Interviewer: The target is a Campylobacter beta-lactamase: MRKILSLALLLSMPLLAKNDIDIDISAAINDTNLKNLANKCDWSKGDYEACSILKDTLSAKCDEKNFESCGALGILLIYLRREEDATEALNKACDAELLNFCLNAGMHDLYYTGNIKRAFVNLKKVCDAAIEPSKKKLACKMSYGLEQCLNDDECNPVKKAKELLE

The starting minibinder is: PLSFSFGSKQFFLNIFQQFLDAVLKAEDEADEDDDDDLEERAEDLFEFAEAFFRFLVEDVGVPEAEVQEVWDALQEYRRRR

Co-folded model of the target and the binder:
């Protein structure tokens, strides 16, 4: 009993599989081939072919309105240092109300694009709707700070975000 | 390896890595252009990453050693520059 319970707790599968409105992207990439490609896609080891195949496959699925694949594509593009290309993919997923990707999209806007209005809108969605406490807390803190920057040209959004996170 | 799991801890570690990548990119751009405004932005992003480190440990509950490993990789990169 203790060993079985310890293994389940060590794996944290029940704790990580919280029932909330967050959408697990594993359905979008639950395909065994895509998971194998994601495992092989390791920029630090120079396996660029797996990354390229994964990128092309996720892009095709995103064009077919598999919005989970749009979100996964956005995360992959950031991992590949293609941050400018990630914006459209992340926002397609967030516009489909996939709240985990709204958090990614909002944070991406904060640290890369500078589109503070879109960051606020997307983080506000997570603040309002997320059930997982840490995601909700982060999104609420960030959206409150960014809201002040919407109407204040003197506001430094990264410094404001730091202040609120502290 | 790249992970698309949205378990709470790994999700936040991925965001942390993205912020650290943004720090590195901002520092590289500041050096390339010799631009004081870009250097200030890089410092601001770095300070946010410090605050996010503590958020991961204290609020999310990521083991500090796991966060430290990612952080130490950034510090090594910055030292080599």
């Amino acid at each position: 009993m203790r060993k079985i319970l310890s293994l389940a707790l060590l794996l944290s599968m029940p704790l990580l599989a919280k029932n909330d409105i967050d959408i697990d992207i594993s359905a979008a990439i639950n395909d065994t081939n895509l998971k194998n490609l994601a495992n092989k896609c390791d920029w630090s080891k120079g396996d660029y072919e797996a990354c390229s195949i994964l990128k092309d496959t996720l892009s095709a699925k995103c064009d077919e309105k598999n919005f989970e694949s749009c979100g996964a594509l956005g995360i992959l593009l950031i991992y590949l240092r293609r941050e400018e290309d990630a914006t459209e993919a992340l926002n397609k997923a967030c516009d489909a109300e996939l709240l985990n990707f709204c958090l990614n999209a909002g944070m991406h806007d904060l640290y890369y694009t500078g589109n503070i209005k879109r960051a606020f809108v997307n983080l506000k969605k997570v603040c309002d709707a997320a059930i997982e406490p840490s995601k909700k807390k982060l999104a609420c803190k960030m959206s409150y700070g960014l809201e002040q920057c919407l109407n204040d040209d003197e506001c430094n959004p990264v410094k404001k975000a730091k202040e609120l996170l502290e | 390896p790249l992970s698309f799991s949205f378990g709470s801890k790994q999700f936040f570690l991925n965001i942390f890595q993205q912020f650290l990548d943004a720090v590195l990119k901002a520092e590289d751009e500041a050096d390339e252009d010799d631009d004081d405004d870009l250097e200030e932005r890089a410092e601001d992003l770095f300070e946010f990453a410090e605050a996010f480190f503590r958020f991961l440990v204290e609020d999310v509950g990521v083991p500090e050693a796991e966060v430290q490993e990612v952080w130490d990789a950034l510090q090594e990169y910055r030292r080599r520059r």

Designer: Every structure and binding effect here is a prediction, and none of these binders has been made or tested.

Interviewer: The first design swaps F4Y and F19A into the binder. What do those phenylalanines touch?

Designer: F4, in the opening loop, rests on target I25, I29, A38, A72 and I75. F19, in helix 1, meets target M107, L110 and Y111. Predicted affinity is higher, so this becomes the baseline. Y4 moves to target A27, while A19 keeps only Y111. The binder shifts, and its I15 and R41 gain hydrogen bonds involving the target's L110–Y111 stretch. The smaller alanine may allow a closer fit, but neither swap is isolated.

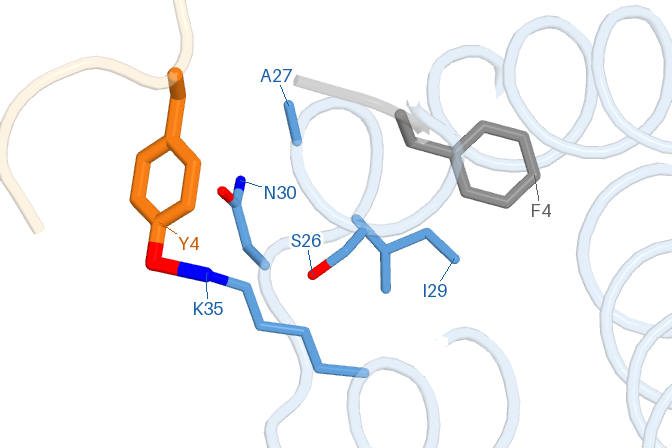
F4Y near target A27 and I29, with the old side chain gray, the new one orange and target residues blue. Here and below, any dashes link polar atoms that lie close in one sampled model; the text goes by what most predictions agree on, which may be fewer bonds.

Interviewer: What about Y4F, Q10E, F12W and Y77E?

Designer: Y4 touches target A27, Q10 grazes the target around D20, and F12 lies against its S134, K135 and L138. Y77, in helix 3, has no lasting partner. The set is predicted to be harmless but no improvement, so the baseline stays. F4 returns to the target's greasy patch around I75, W12 keeps the same neighbors, and neither glutamate engages. Position 12 seems to have room for a larger ring.

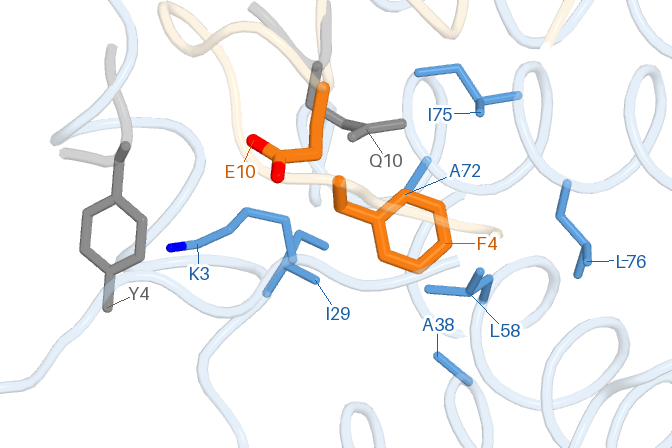
Y4F and Q10E, with target I29, A38, A72 and I75.

Interviewer: And E40D, R41Q, F52Y and D59Q in helix 2?

Designer: E40 brushes target K159, and R41 hydrogen-bonds to the target backbone at L110 and Y111. F52 sits on target L138 and L165, and D59 forms a salt bridge with target K137. Predicted affinity is far lower. Y52 keeps both leucines, but D40 loses contact, Q41 scarcely reaches Y111, and Q59 offers K137 only a hydrogen bond. Losing those polar anchors plausibly contributes.

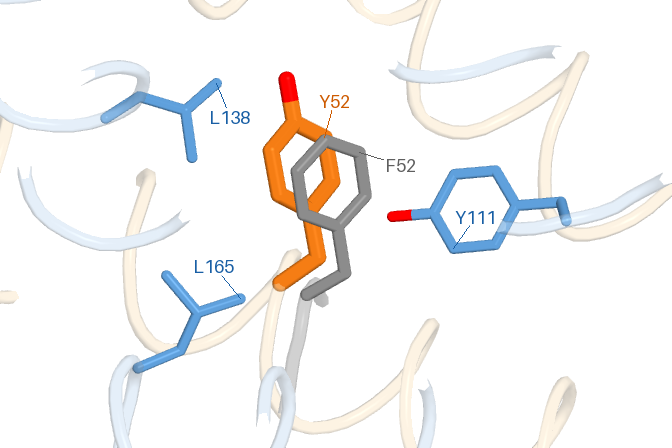
F52Y with target Y111, L138 and L165.

Interviewer: How do Q18L, E47R, F48W and R54L fare?

Designer: Q18 touches target I78, Y111 and Y112. E47 lies against target K162, F48 nestles among target M107, Y111, A161, K162 and L165, and R54 pairs with target E166. The combination is predicted to be very harmful, and no reliable bound arrangement emerges. Arginine beside a lysine, a crowded tryptophan and a lost salt bridge are all possible causes.

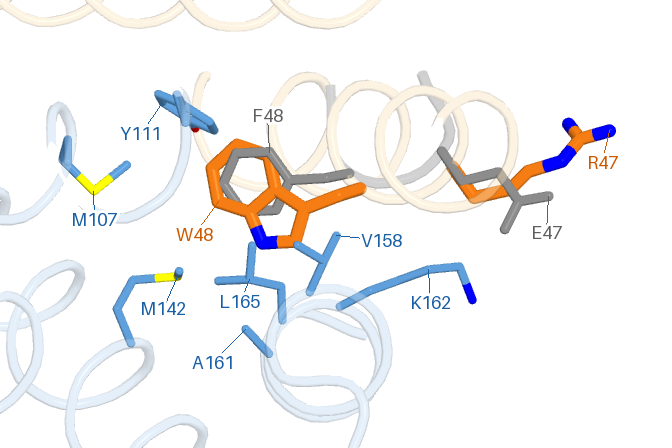
F48W and E47R, with target M107, Y111, K162 and L165.

Interviewer: What happens with N14S, D21E, D44R and E69Q?

Designer: N14 touches target I23, D21 skims target R81 and Y112, and E69 has no regular partner. D44 hydrogen-bonds to target N156 and lies against V158 and K159. Predicted affinity is much lower, with the binder's placement uncertain. I suspect D44R, which puts positive charge near that lysine, though the other swaps could matter.

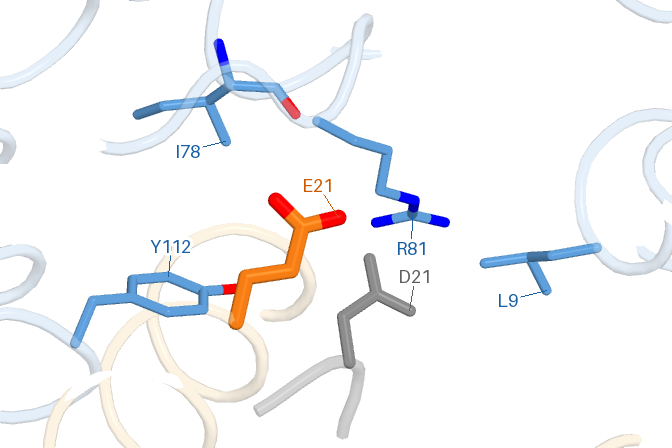
D21E on the earlier design's pose, near target I78, R81 and Y112.

Interviewer: Suppose the swaps are F6E and D21F.

Designer: In this baseline, loop residue F6 has no steady contact, and D21 only skims the target. Predicted affinity is about unchanged, and the baseline stands. E6 stays unengaged, while F21 settles against target Y79 and R81. The ring finds a surface, but the pair brings no net gain.

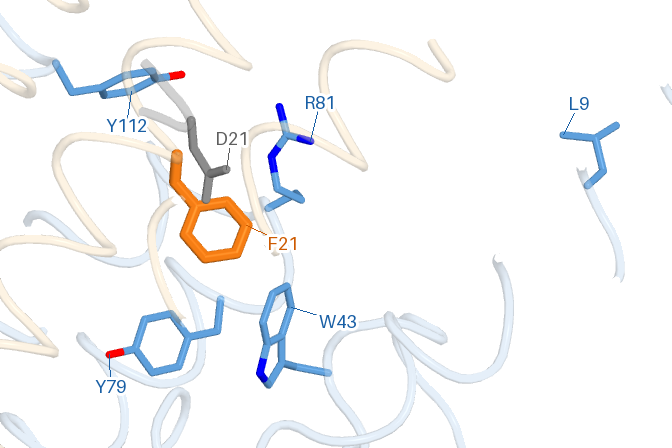
D21F with target Y79, R81 and Y112.

Interviewer: What about S8A and A22P in helix 1?

Designer: S8 lightly touches target E132 and K135, and A22 sits against target Y111 and Y112. Together they are predicted to be severely harmful. The binder adopts a different pose, with neither new residue holding contact. Proline lacks the backbone hydrogen a helix needs, so distortion is a likely explanation.

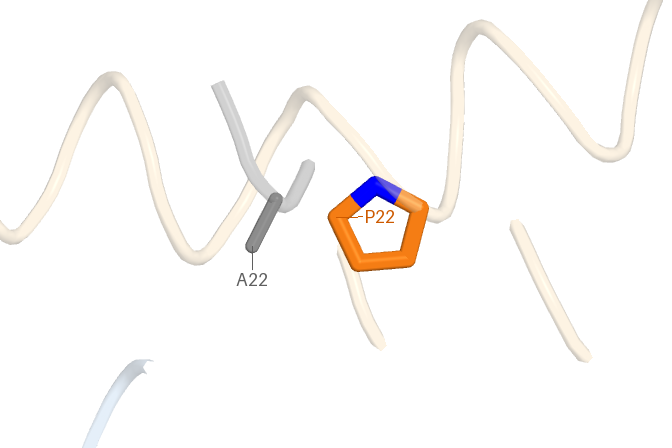
A22P, with no target residue close enough to be drawn.

Interviewer: Take A19N, D28E, R41L and F55N.

Designer: A19 touches target Y111, D28 has no steady partner, and R41 bonds to the target backbone. F55 covers target K137, L138 and L165. Predicted affinity is far lower, and no dependable pose remains. Leucine's side chain cannot supply arginine's hydrogen bonds, and asparagine is a poor cover for leucines, so several losses may add up.

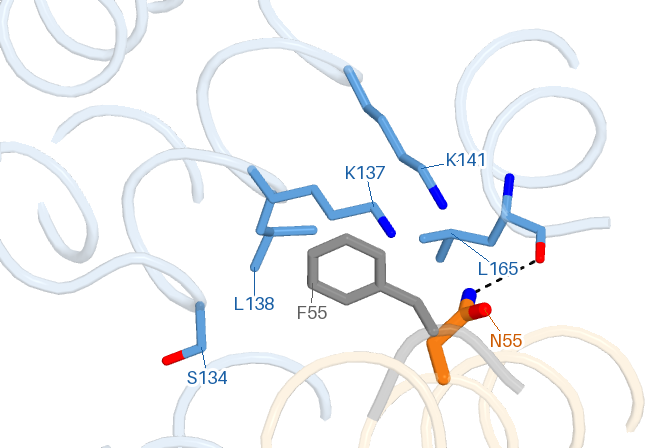
F55N with target K137, L138 and L165.

Interviewer: And Q10N, I15T, F52W and Y77I?

Designer: Q10 is marginal and Y77 unengaged. I15 lies on target M107 and Y111, and F52 on target L138 and L165. The predicted effect is strongly harmful. N10 makes no lasting contact, I77 meets target L9, and T15 trades its partners for target L103. W52 adds target M107, yet binder R41, F55 and D59 each lose a contact. A smaller, polar residue at 15 and a bulkier one at 52 may unseat the helices.

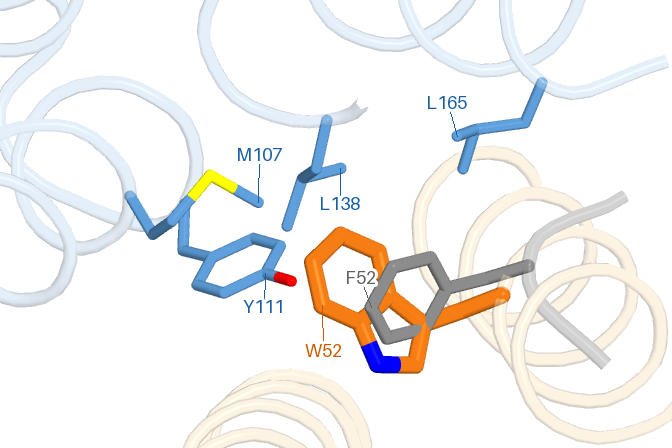
F52W with target M107, Y111, L138 and L165.

Interviewer: What if Q10N comes with N14T, where N14 touches target I23?

Designer: That pair is predicted to be harmless, without displacing the baseline. N10 is unengaged, and T14 just brushes target I25 and N104. Both positions seem peripheral, which suggests the previous design suffers mainly from its other swaps.

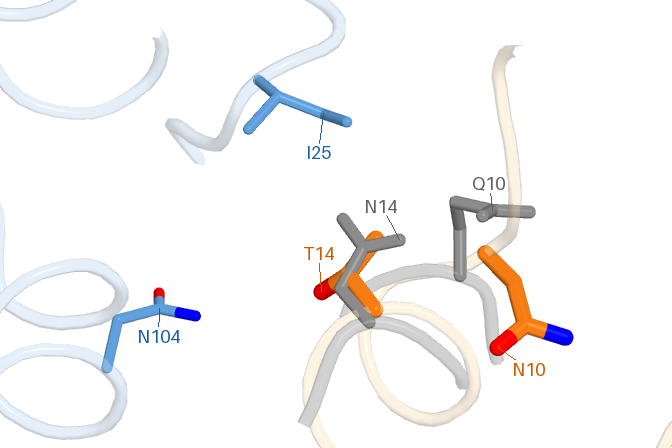
N14T and Q10N, with target I25 and N104.

Interviewer: How about F11K and D59E?

Designer: F11 rests on target L103, N104 and K135. D59 pairs with target K137 and makes a backbone hydrogen bond to S134. Predicted affinity is much lower, and the binder has no convincing placement. Replacing a ring with a positive charge near K135 looks costly, although the longer glutamate could also disturb the salt bridge.

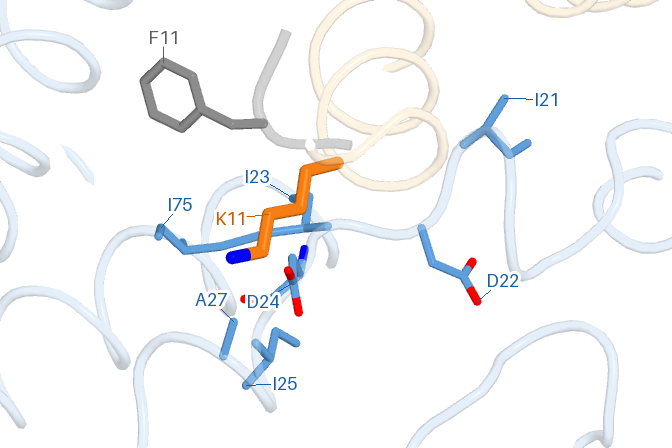
F11K on the earlier design's pose, with target I23, I25 and I75.

Interviewer: What do L2V, Q18W, D21F and Y77E do?

Designer: L2 and Y77 lack steady contacts. Q18 meets target I78, Y111 and Y112, while D21 skims target R81 and Y112. These swaps are predicted to be helpful, and all four enter the baseline. W18 spreads across target I75, I78, N104 and Y111, and F21 lies on target I78 and R81. V2 grazes the target near L98, E77 stays free, and binder F6 now reaches target N100 and F101. Broader hydrophobic coverage by tryptophan is an attractive explanation, since D21F and Y77E appear earlier in neutral designs, but it is not isolated.

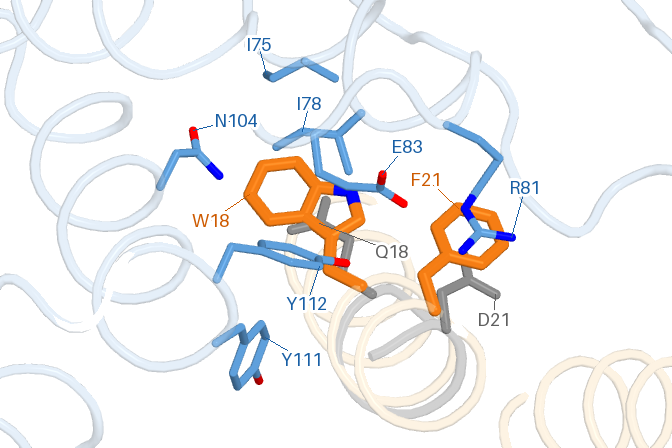
Q18W and D21F, with target I75, I78, R81, N104 and Y111.

Interviewer: From there, what about Y4F and F48A?

Designer: Y4 now hydrogen-bonds to target E68 and, through backbone, N100, and touches L98. F48 rests against target Y111, A161, K162 and L165. Predicted affinity is lower. F4 relocates to the target patch around I29 and I75, while A48 hardly reaches the surface. The missing ring at 48 probably matters, although the tyrosine's hydrogen bonds disappear too.

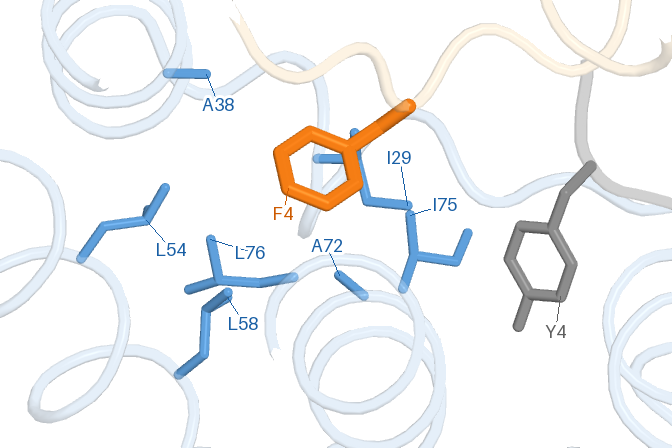
Y4F with target I29, L54, A72 and I75.

Interviewer: And F6D with W18R?

Designer: F6 touches target D24, I25, A28, N100 and F101, and W18 covers the target patch between I75 and Y111. The pair is predicted to be harmful. D6 loses contact. R18 keeps target I78 and gains a salt bridge to D24 and hydrogen bonds to Y79 and N104, which apparently cannot repay the lost aromatic packing. An acid at 6 is tolerated earlier, but there the phenylalanine has no contacts to lose.

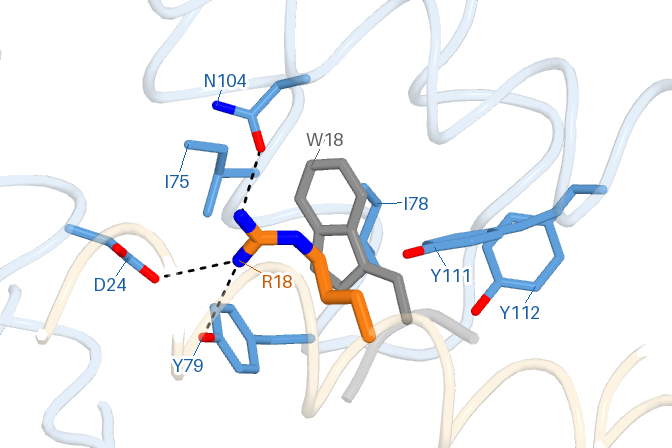
W18R with target D24, I78, Y79 and N104.

Interviewer: Consider Y4F, Q17N, F21L and F48E.

Designer: Y4 bonds to target E68, Q17 grazes target Y79, F21 rests on target I78 and R81, and F48 fills its patch beside target L165. Predicted affinity is far lower, and the binder sits differently. F4 moves to target I23, I75, I78 and Y79, N17 and L21 are unengaged, and E48 touches only target V158. A charge on that largely hydrophobic patch is a plausible culprit.

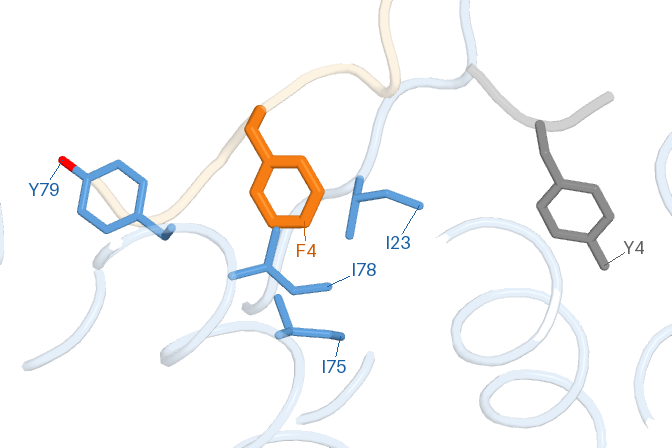
Y4F with target I23, I75, I78 and Y79.

Interviewer: What about F21W and A22K?

Designer: F21 has those I78 and R81 contacts, and A22 tucks against target Y112. This is predicted to be very harmful. W21 keeps only R81, K22 touches target Y111 and Y112, and binder I15 and K25 lose interactions with those tyrosines. Extra bulk may push helix 1 out of place, though the contacts alone hardly explain so large a drop.

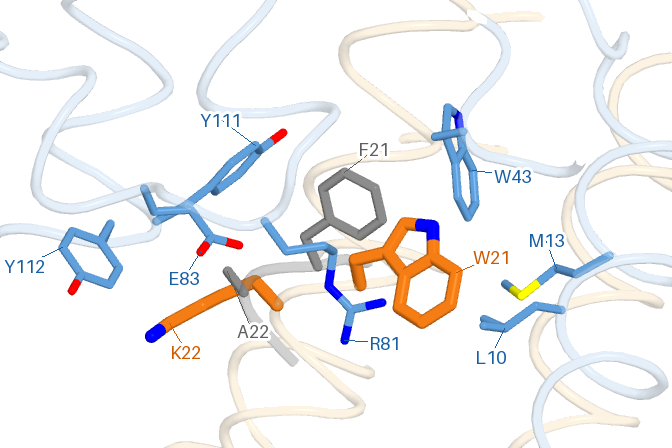
F21W and A22K, with target R81, Y111 and Y112.

Interviewer: Which design comes out best overall?

Designer: The one carrying L2V, F4Y, Q18W, F19A, D21F and Y77E. Its predicted affinity is far higher than the starting binder's, and its interface is modelled with confidence.

Its sequence is: PVSYSFGSKQFFLNIFQWALFAVLKAEDEADEDDDDDLEERAEDLFEFAEAFFRFLVEDVGVPEAEVQEVWDALQEERRRR

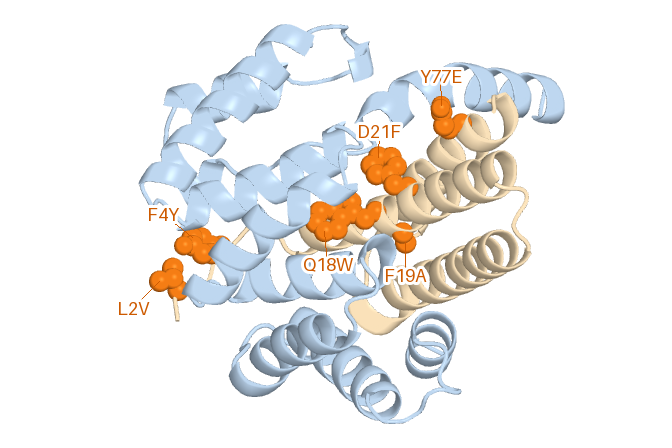
The final complex, with the target pale blue, the binder pale orange and side chains that differ from the start as orange spheres.

Interviewer: So what does this target want?

Designer: With the caution that every swap comes in a group, the predictions favor broad hydrophobic coverage. In binder helix 1, that means F11 on target L103, I15 on M107, W18 and F21 around I78, and small alanines at 19 and 22 beside the target's Y111 and Y112. In helix 2, phenylalanines at 48, 52 and 55 cover the target surface around L138 and L165. Loop residues Y4 and F6 add contacts, though these vary with the pose.

The favored polar anchors are binder R41 against the target backbone, D44 near target N156 and K159, and D59 paired with target K137. Binder positions 10, 14 and 77 look more forgiving. The predictions argue against charging or shrinking the main hydrophobic contacts, placing positive residues opposite target lysines, and putting proline in helix 1. Tryptophan needs room: it appears to suit 18 and be tolerated at 12, but at 21, 48 and 52 it occurs only in designs with much lower predicted affinity.